The target is a YCII-related domain-containing protein from Ignavibacteriota, possibly a single domain of it, and the binder is an antibody Fv with a heavy and a light chain. Nothing here has been tested at the bench: all structures and effects on binding come from computation.

Target sequence: MKQFIIEIIYQAEPEEIAKVRDEHRKYLQTGYEKGLILMSGPQVPQIGGLVVMKGNSMEEIHDFFANDPYNLAGLTKYLYFEFEPVMHQEFMKNWIS

Starting design: VH: DVQLQESGPSLVKPSQTLSLTCSVTGDPKSIKALSWIRKFPGNRLEYMGYVSENGYTNYNPSLKSRISITRDTSKNQYYLDLNSVTTEDTATYYCANFNGDYWGQGTLVTVSA VL: DIVLTQSPATLSVTPGNSVSLSCRASQSVNNQLHWYQQKSHESPRLLIKYESYLASGIPSRFRGRGRGTRFRLSINSVETEDFGMYFCQQSFDPPHTFGGGTKLEIK

Residues are numbered sequentially along each chain, not by an antibody scheme. The heavy chain sits mainly on the target's helices. Heavy Y50, S52, Y56 and F98 gather around target L72, heavy N54 and Y56 hydrogen-bond to target E23, and heavy K32 rests against target N67. Light N31, Q32, K49, Y50 and Y53 cover the helix bearing target E59, H62 and D63, while light F92 and D93 reach K77 on a target strand. This design is the first running best.

Would you expect heavy Y56->R to destabilise the complex?

Prediction: Yes, the complex is likely destabilised. In CDR-H2, the tyrosine lies across target V20, E23, L72 and A73 and hydrogen-bonds to E23. Arginine forms a salt bridge with E23 but keeps only A73 of the nonpolar partners. A charge pair apparently cannot repay the loss of the ring's broad coverage. The running best stays.

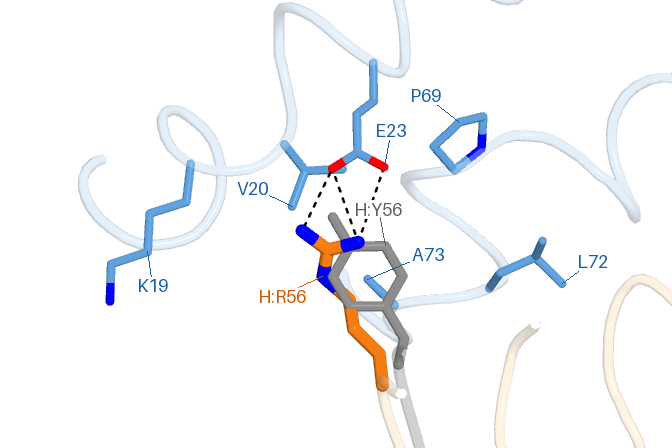
Heavy Y56->R near target V20, E23, L72 and A73, with the old side chain gray, the new one orange and target residues blue. Each close-up shows one of several predicted models, with close polar atoms joined by dashes; the text counts only contacts that most of the models share.

Is heavy N99->D / light N31->L a favourable change for binding the target?

Prediction: No, unfavourable. Heavy N99 in CDR-H3 only grazes target D63, A66 and N67, and aspartate makes no lasting contact, perhaps because it brings negative charge near D63. In CDR-L1, leucine cannot make the hydrogen bond from light N31 to target H62. Light N30 and F92 pick up target L79, but heavy N54 loses target E23, heavy F98 loses target L72, and light K49 loses target D63. Either swap could be responsible, and neither is kept.

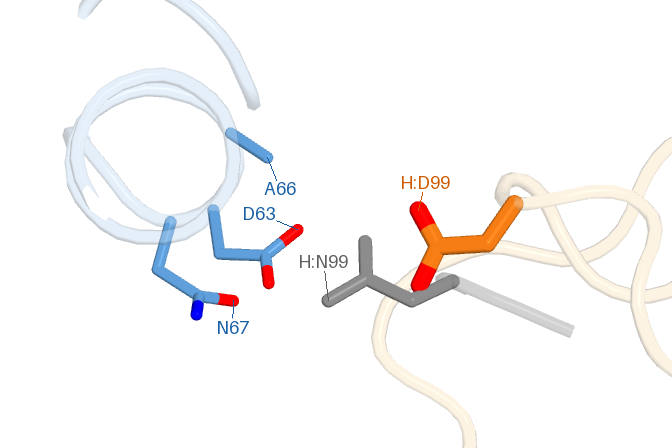
Heavy N99->D beside target D63, A66 and N67.

What does light Y53->R / light F92->W do to affinity for the target?

Prediction: It lowers it. Light Y53 in CDR-L2 leans on target E59. Arginine might seem a natural partner for that acid, yet it loses the contact and ends up near the positive charge of target K2. In CDR-L3, tryptophan stays against target K77 and adds a hydrogen bond through its backbone. Repulsion is a plausible cause, though the swaps are not tested apart. Both are dropped.

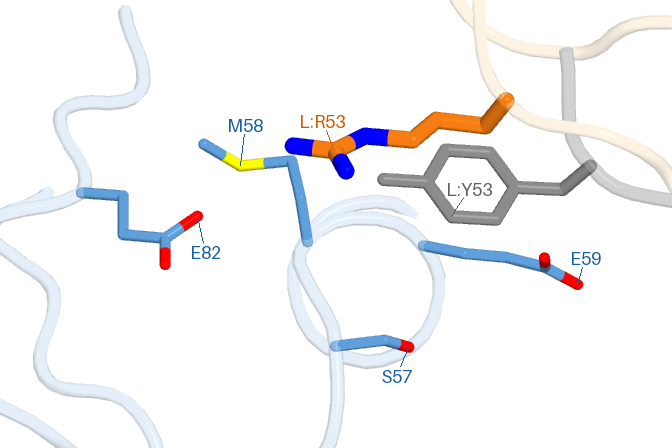
Light Y53->R with target S57, M58, E59 and E82.

Should I expect heavy Y56->N to leave binding intact, or change it?

Prediction: Change it, for the worse. The shorter asparagine touches only target A73, giving up V20, L72 and the hydrogen bond to E23. Together with the arginine result, this suggests that the site values a large ring that covers nonpolar surface while delivering a polar tip. Tyrosine stays.

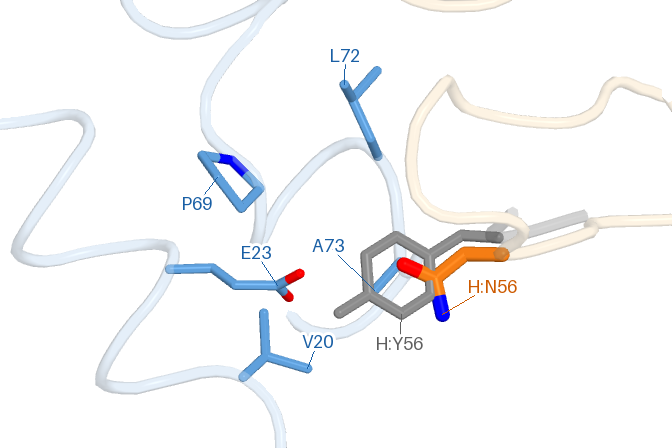
Heavy Y56->N among target V20, E23, L72 and A73.

How does light P94->R affect recognition of the target?

Prediction: Recognition improves. The proline in CDR-L3 has no settled partner on the target. Arginine hydrogen-bonds to both the side chain and the backbone of target N71 and rests against target G74, while light F92 gains target L79. Its length and multiple hydrogen-bond donors probably let it use a patch that proline leaves idle. This variant becomes the running best.

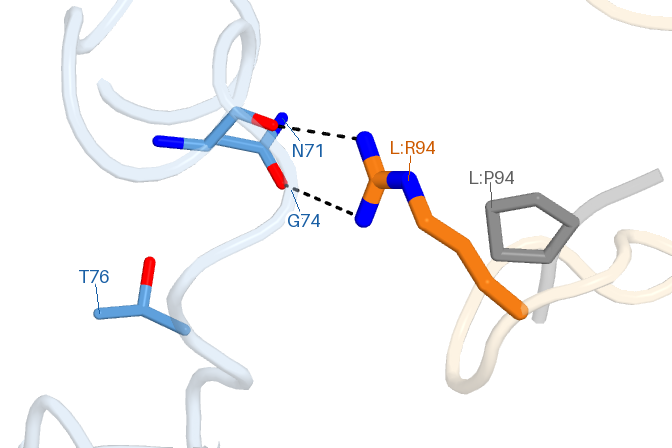
Light P94->R with target N71, G74 and T76.

Would you expect heavy A33->F / light R94->K to destabilise the complex?

Prediction: Yes, it is likely less stable. Heavy A33 in CDR-H1 just brushes target L72, whereas phenylalanine meets both A66 and L72. Lysine at light 94 still bonds to target N71 but loses that residue's backbone and the contact with G74. Light N30 and Q32 gain bonds to the target's strand backbone, but heavy Y50 lets go of target L72 and heavy N54 of target E23. The new ring may crowd its neighbours, lysine may be a poor substitute, or both. The running best is unchanged.

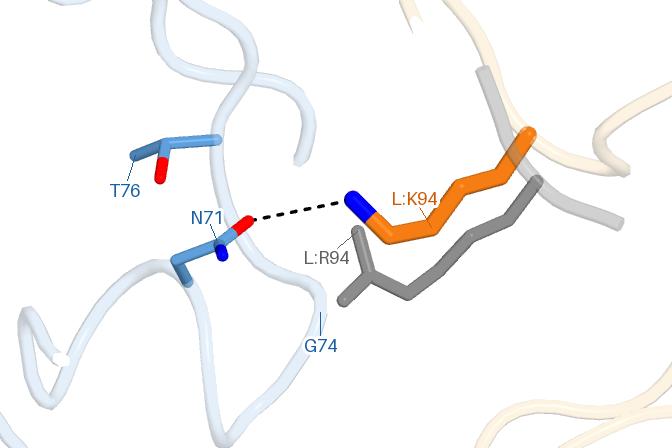
Light R94->K next to target N71, G74 and T76.

Could you say whether light Y50->K is favourable for binding?

Prediction: No, strongly unfavourable. This CDR-L2 tyrosine lies along target E59 and H62 and hydrogen-bonds to D63. Lysine keeps H62 and makes a salt bridge with D63, but loses E59. Light K49 already supplies positive charge to this acidic helix, so another lysine probably adds less than the ring provides. The swap is discarded.

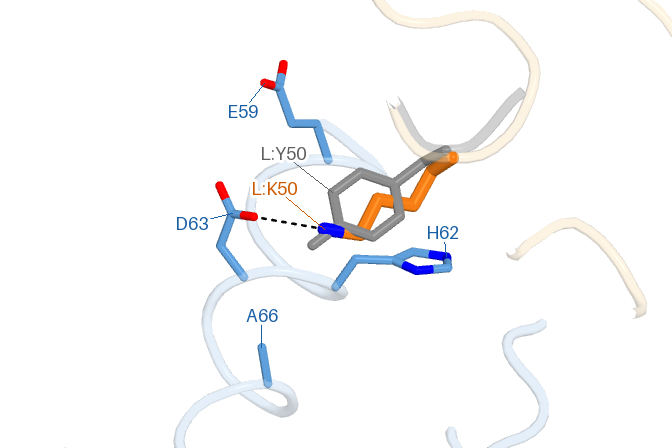
Light Y50->K facing target E59, H62, D63 and A66.

Can you tell me what light N30->Q does to affinity?

Prediction: It raises it. In the running best, this CDR-L1 asparagine touches target L79. Glutamine, one methylene longer, keeps L79, adds contact with target Y80 and hydrogen-bonds to the Y80 backbone. The extra reach seems to bring the amide to the strand, outweighing a lost close contact between light D93 and target K77. The swap joins light R94 in the running best.

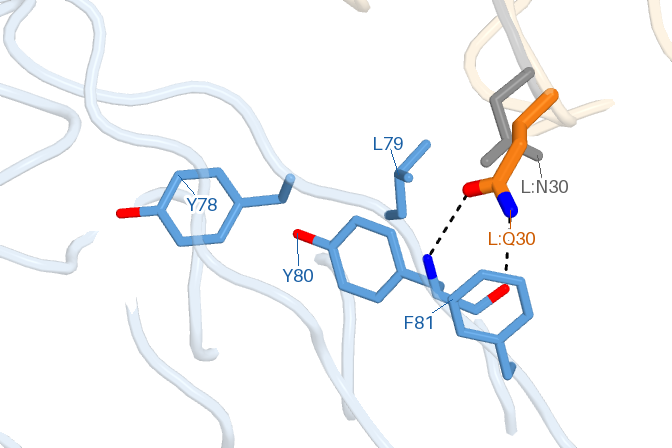
Light N30->Q along target Y78, L79, Y80 and F81.

Should I expect heavy S52->R to leave binding as it is?

Prediction: No, it changes binding greatly for the worse. The small CDR-H2 serine sits against target L72. Arginine looks productive in isolation, forming a salt bridge with target E23 and touching P69, L72 and A73. However, heavy Y56 loses target V20 and E23, including its hydrogen bond. The long side chain appears to displace a more valuable neighbour, and serine is retained.

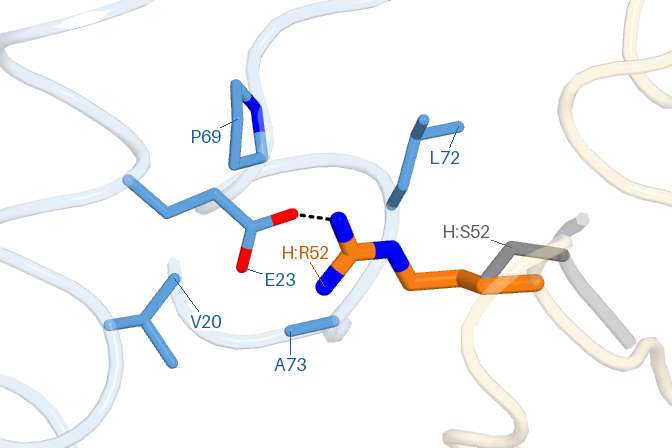
Heavy S52->R among target V20, E23, P69, L72 and A73.

I wonder, how does light Y50->S / light R94->H affect recognition?

Prediction: Recognition suffers badly. Serine hydrogen-bonds to target H62 but abandons E59 and D63. Histidine only skims target N71 and G74, without arginine's hydrogen bonds. Heavy F98 gains target A66, and light Q32 takes over contact with target Y80 from light Q30. Both new side chains seem too short for their jobs, though their shares of the loss cannot be separated. Neither is carried forward.

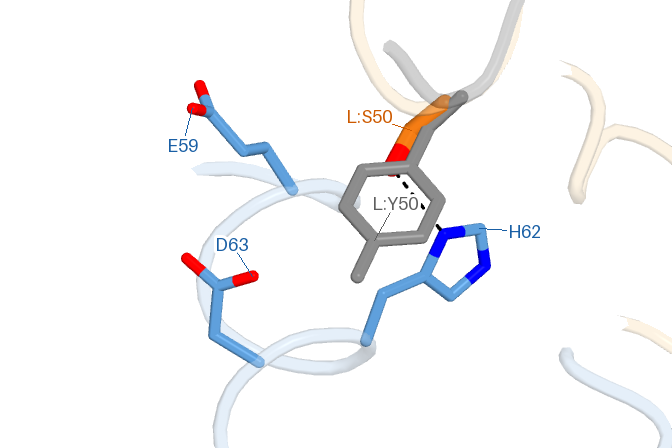
Light Y50->S opposite target E59, H62 and D63.

Would you expect light Q30->L / light D93->E to destabilise the complex?

Prediction: Yes, destabilisation is likely. Leucine has no amide to bond with the target Y80 backbone and retains only a faint touch on L79. Glutamate in CDR-L3 preserves the salt bridge with target K77 and lies closer against it. Contacts shift both ways elsewhere, with light K49 gaining target D63, for example, and light F92 losing target L79. Losing the amide is the likelier cause, but this pair cannot prove it. The running best holds.

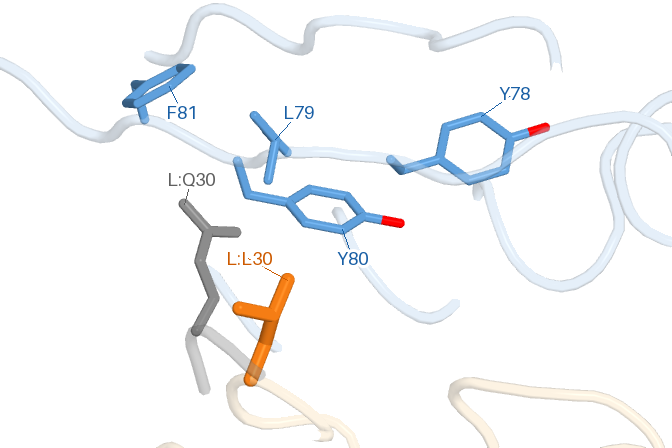
Light Q30->L beside target Y78, L79, Y80 and F81.

Is light Y50->K favourable now that the running best includes light Q30?

Prediction: No, it is again very unfavourable. Lysine once more touches target H62 and pairs with D63 while giving up E59, and this time heavy F98 also loses target L72. A similar result in both backgrounds strengthens the inference that the tyrosine ring matters, and it stays.

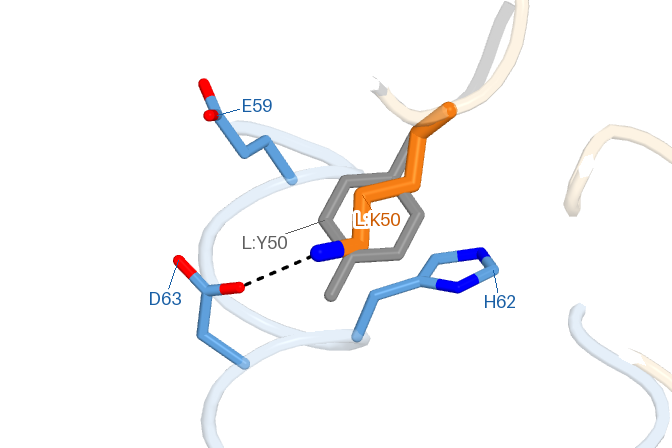
Light Y50->K near target E59, H62 and D63.

What does heavy S52->D / light Q32->F do to affinity?

Prediction: It lowers it sharply. Aspartate still touches target L72, but heavy N54 and Y56 both lose their hydrogen bonds to target E23, and heavy Y50 loses its bond to the target N71 backbone. In CDR-L1, phenylalanine stays against target H62 but cannot hydrogen-bond to it as light Q32 does in the running best. Some contacts appear, such as heavy A33 with target L72. An acid near E23 may upset that polar network, although either swap could contribute. Both are set aside.

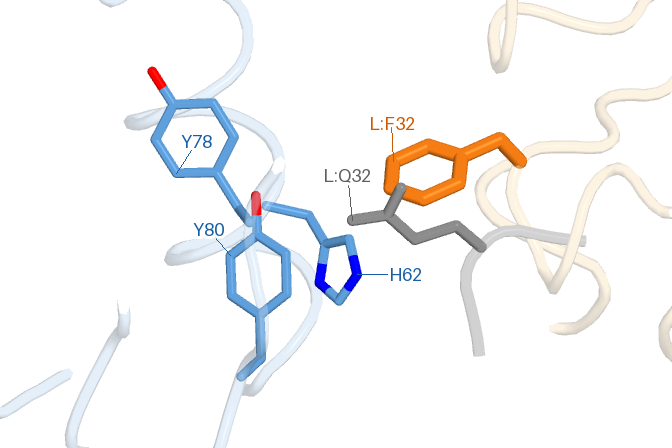
Light Q32->F with target H62, Y78 and Y80.

Should I expect heavy A33->V to leave binding intact, or change it?

Prediction: Leave it about the same. Valine turns alanine's glancing touch on target L72 into a fuller contact, while heavy F98 gains target A66 and light D93 settles against target K77. The contacts do not explain why this brings no clear gain. The running best keeps alanine.

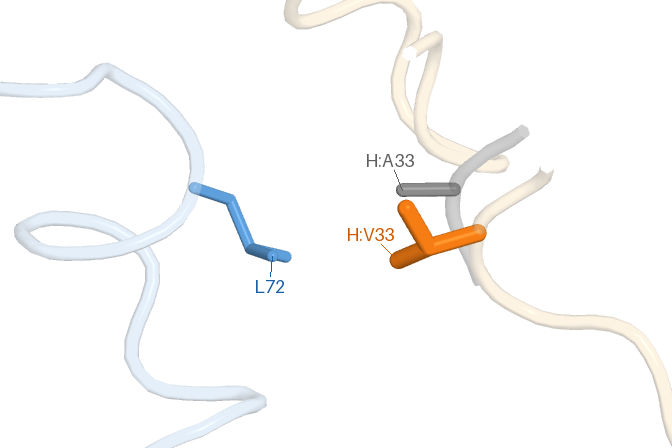
Heavy A33->V next to target L72.

What is the effect of light Y53->F / light S91->V on recognition of the target?

Prediction: Recognition improves. Phenylalanine keeps the contact with target E59 and adds M58, a nonpolar partner that may suit a ring without a hydroxyl. Neither serine nor valine at light 91, in CDR-L3, engages the target consistently, so any effect there is probably indirect. Light Q32 also gains target Y80, light K49 makes a salt bridge with target D63, and light D93 closes on target K77. The credit belongs to the pair, and both swaps enter the running best.

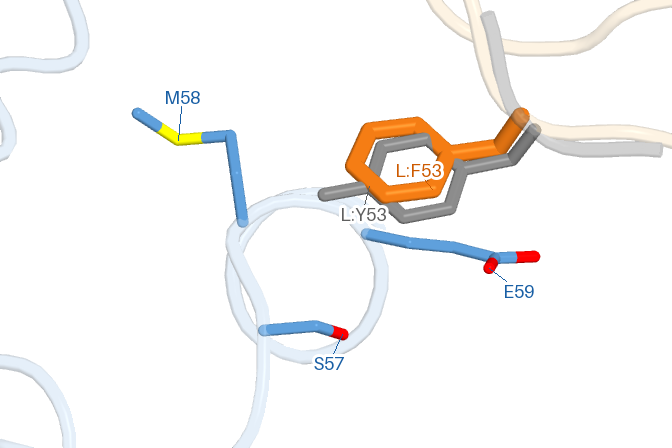
Light Y53->F beside target S57, M58 and E59.

The best design overall carries light N30->Q / Y53->F / S91->V / P94->R with an unchanged heavy chain. It is predicted to bind far better than the starting design, and its interface is modelled with confidence.

Final design: VH: DVQLQESGPSLVKPSQTLSLTCSVTGDPKSIKALSWIRKFPGNRLEYMGYVSENGYTNYNPSLKSRISITRDTSKNQYYLDLNSVTTEDTATYYCANFNGDYWGQGTLVTVSA VL: DIVLTQSPATLSVTPGNSVSLSCRASQSVQNQLHWYQQKSHESPRLLIKYESFLASGIPSRFRGRGRGTRFRLSINSVETEDFGMYFCQQVFDRPHTFGGGTKLEIK

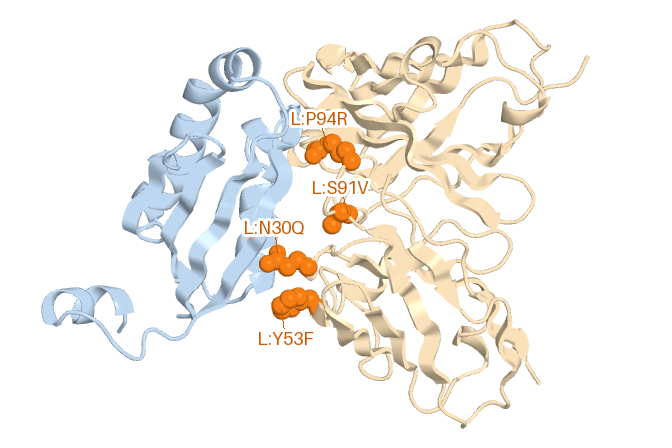
The whole final complex, with the target pale blue, the binder pale orange and side chains that differ from the start shown as orange spheres.

Around target V20, E23, L72 and A73, the predictions favour tyrosine at heavy 56 and a small, neutral serine at heavy 52, with heavy Y50 and F98 against L72 and heavy N54 bonding to E23. Along target M58 to D63, they favour tyrosine at light 50 and phenylalanine at light 53, the latter tested together with light V91. Light K49 supplies the positive charge there, and light N31 offers an amide to target H62. Light 94 does best with arginine reaching target N71, and light 30 with glutamine reaching the target Y80 backbone. Light Q32, F92 and D93 complete the hold on the strand from target K77 to Y80.

The predictions argue against trading interface tyrosines for charged or short side chains, even when a salt bridge results, and against crowding heavy Y56. Variants that replace hydrogen-bonding amides in CDR-L1 with nonpolar groups also fare worse, though each includes a second swap. The predicted gains come with reaching unused target surface while keeping the main existing contacts.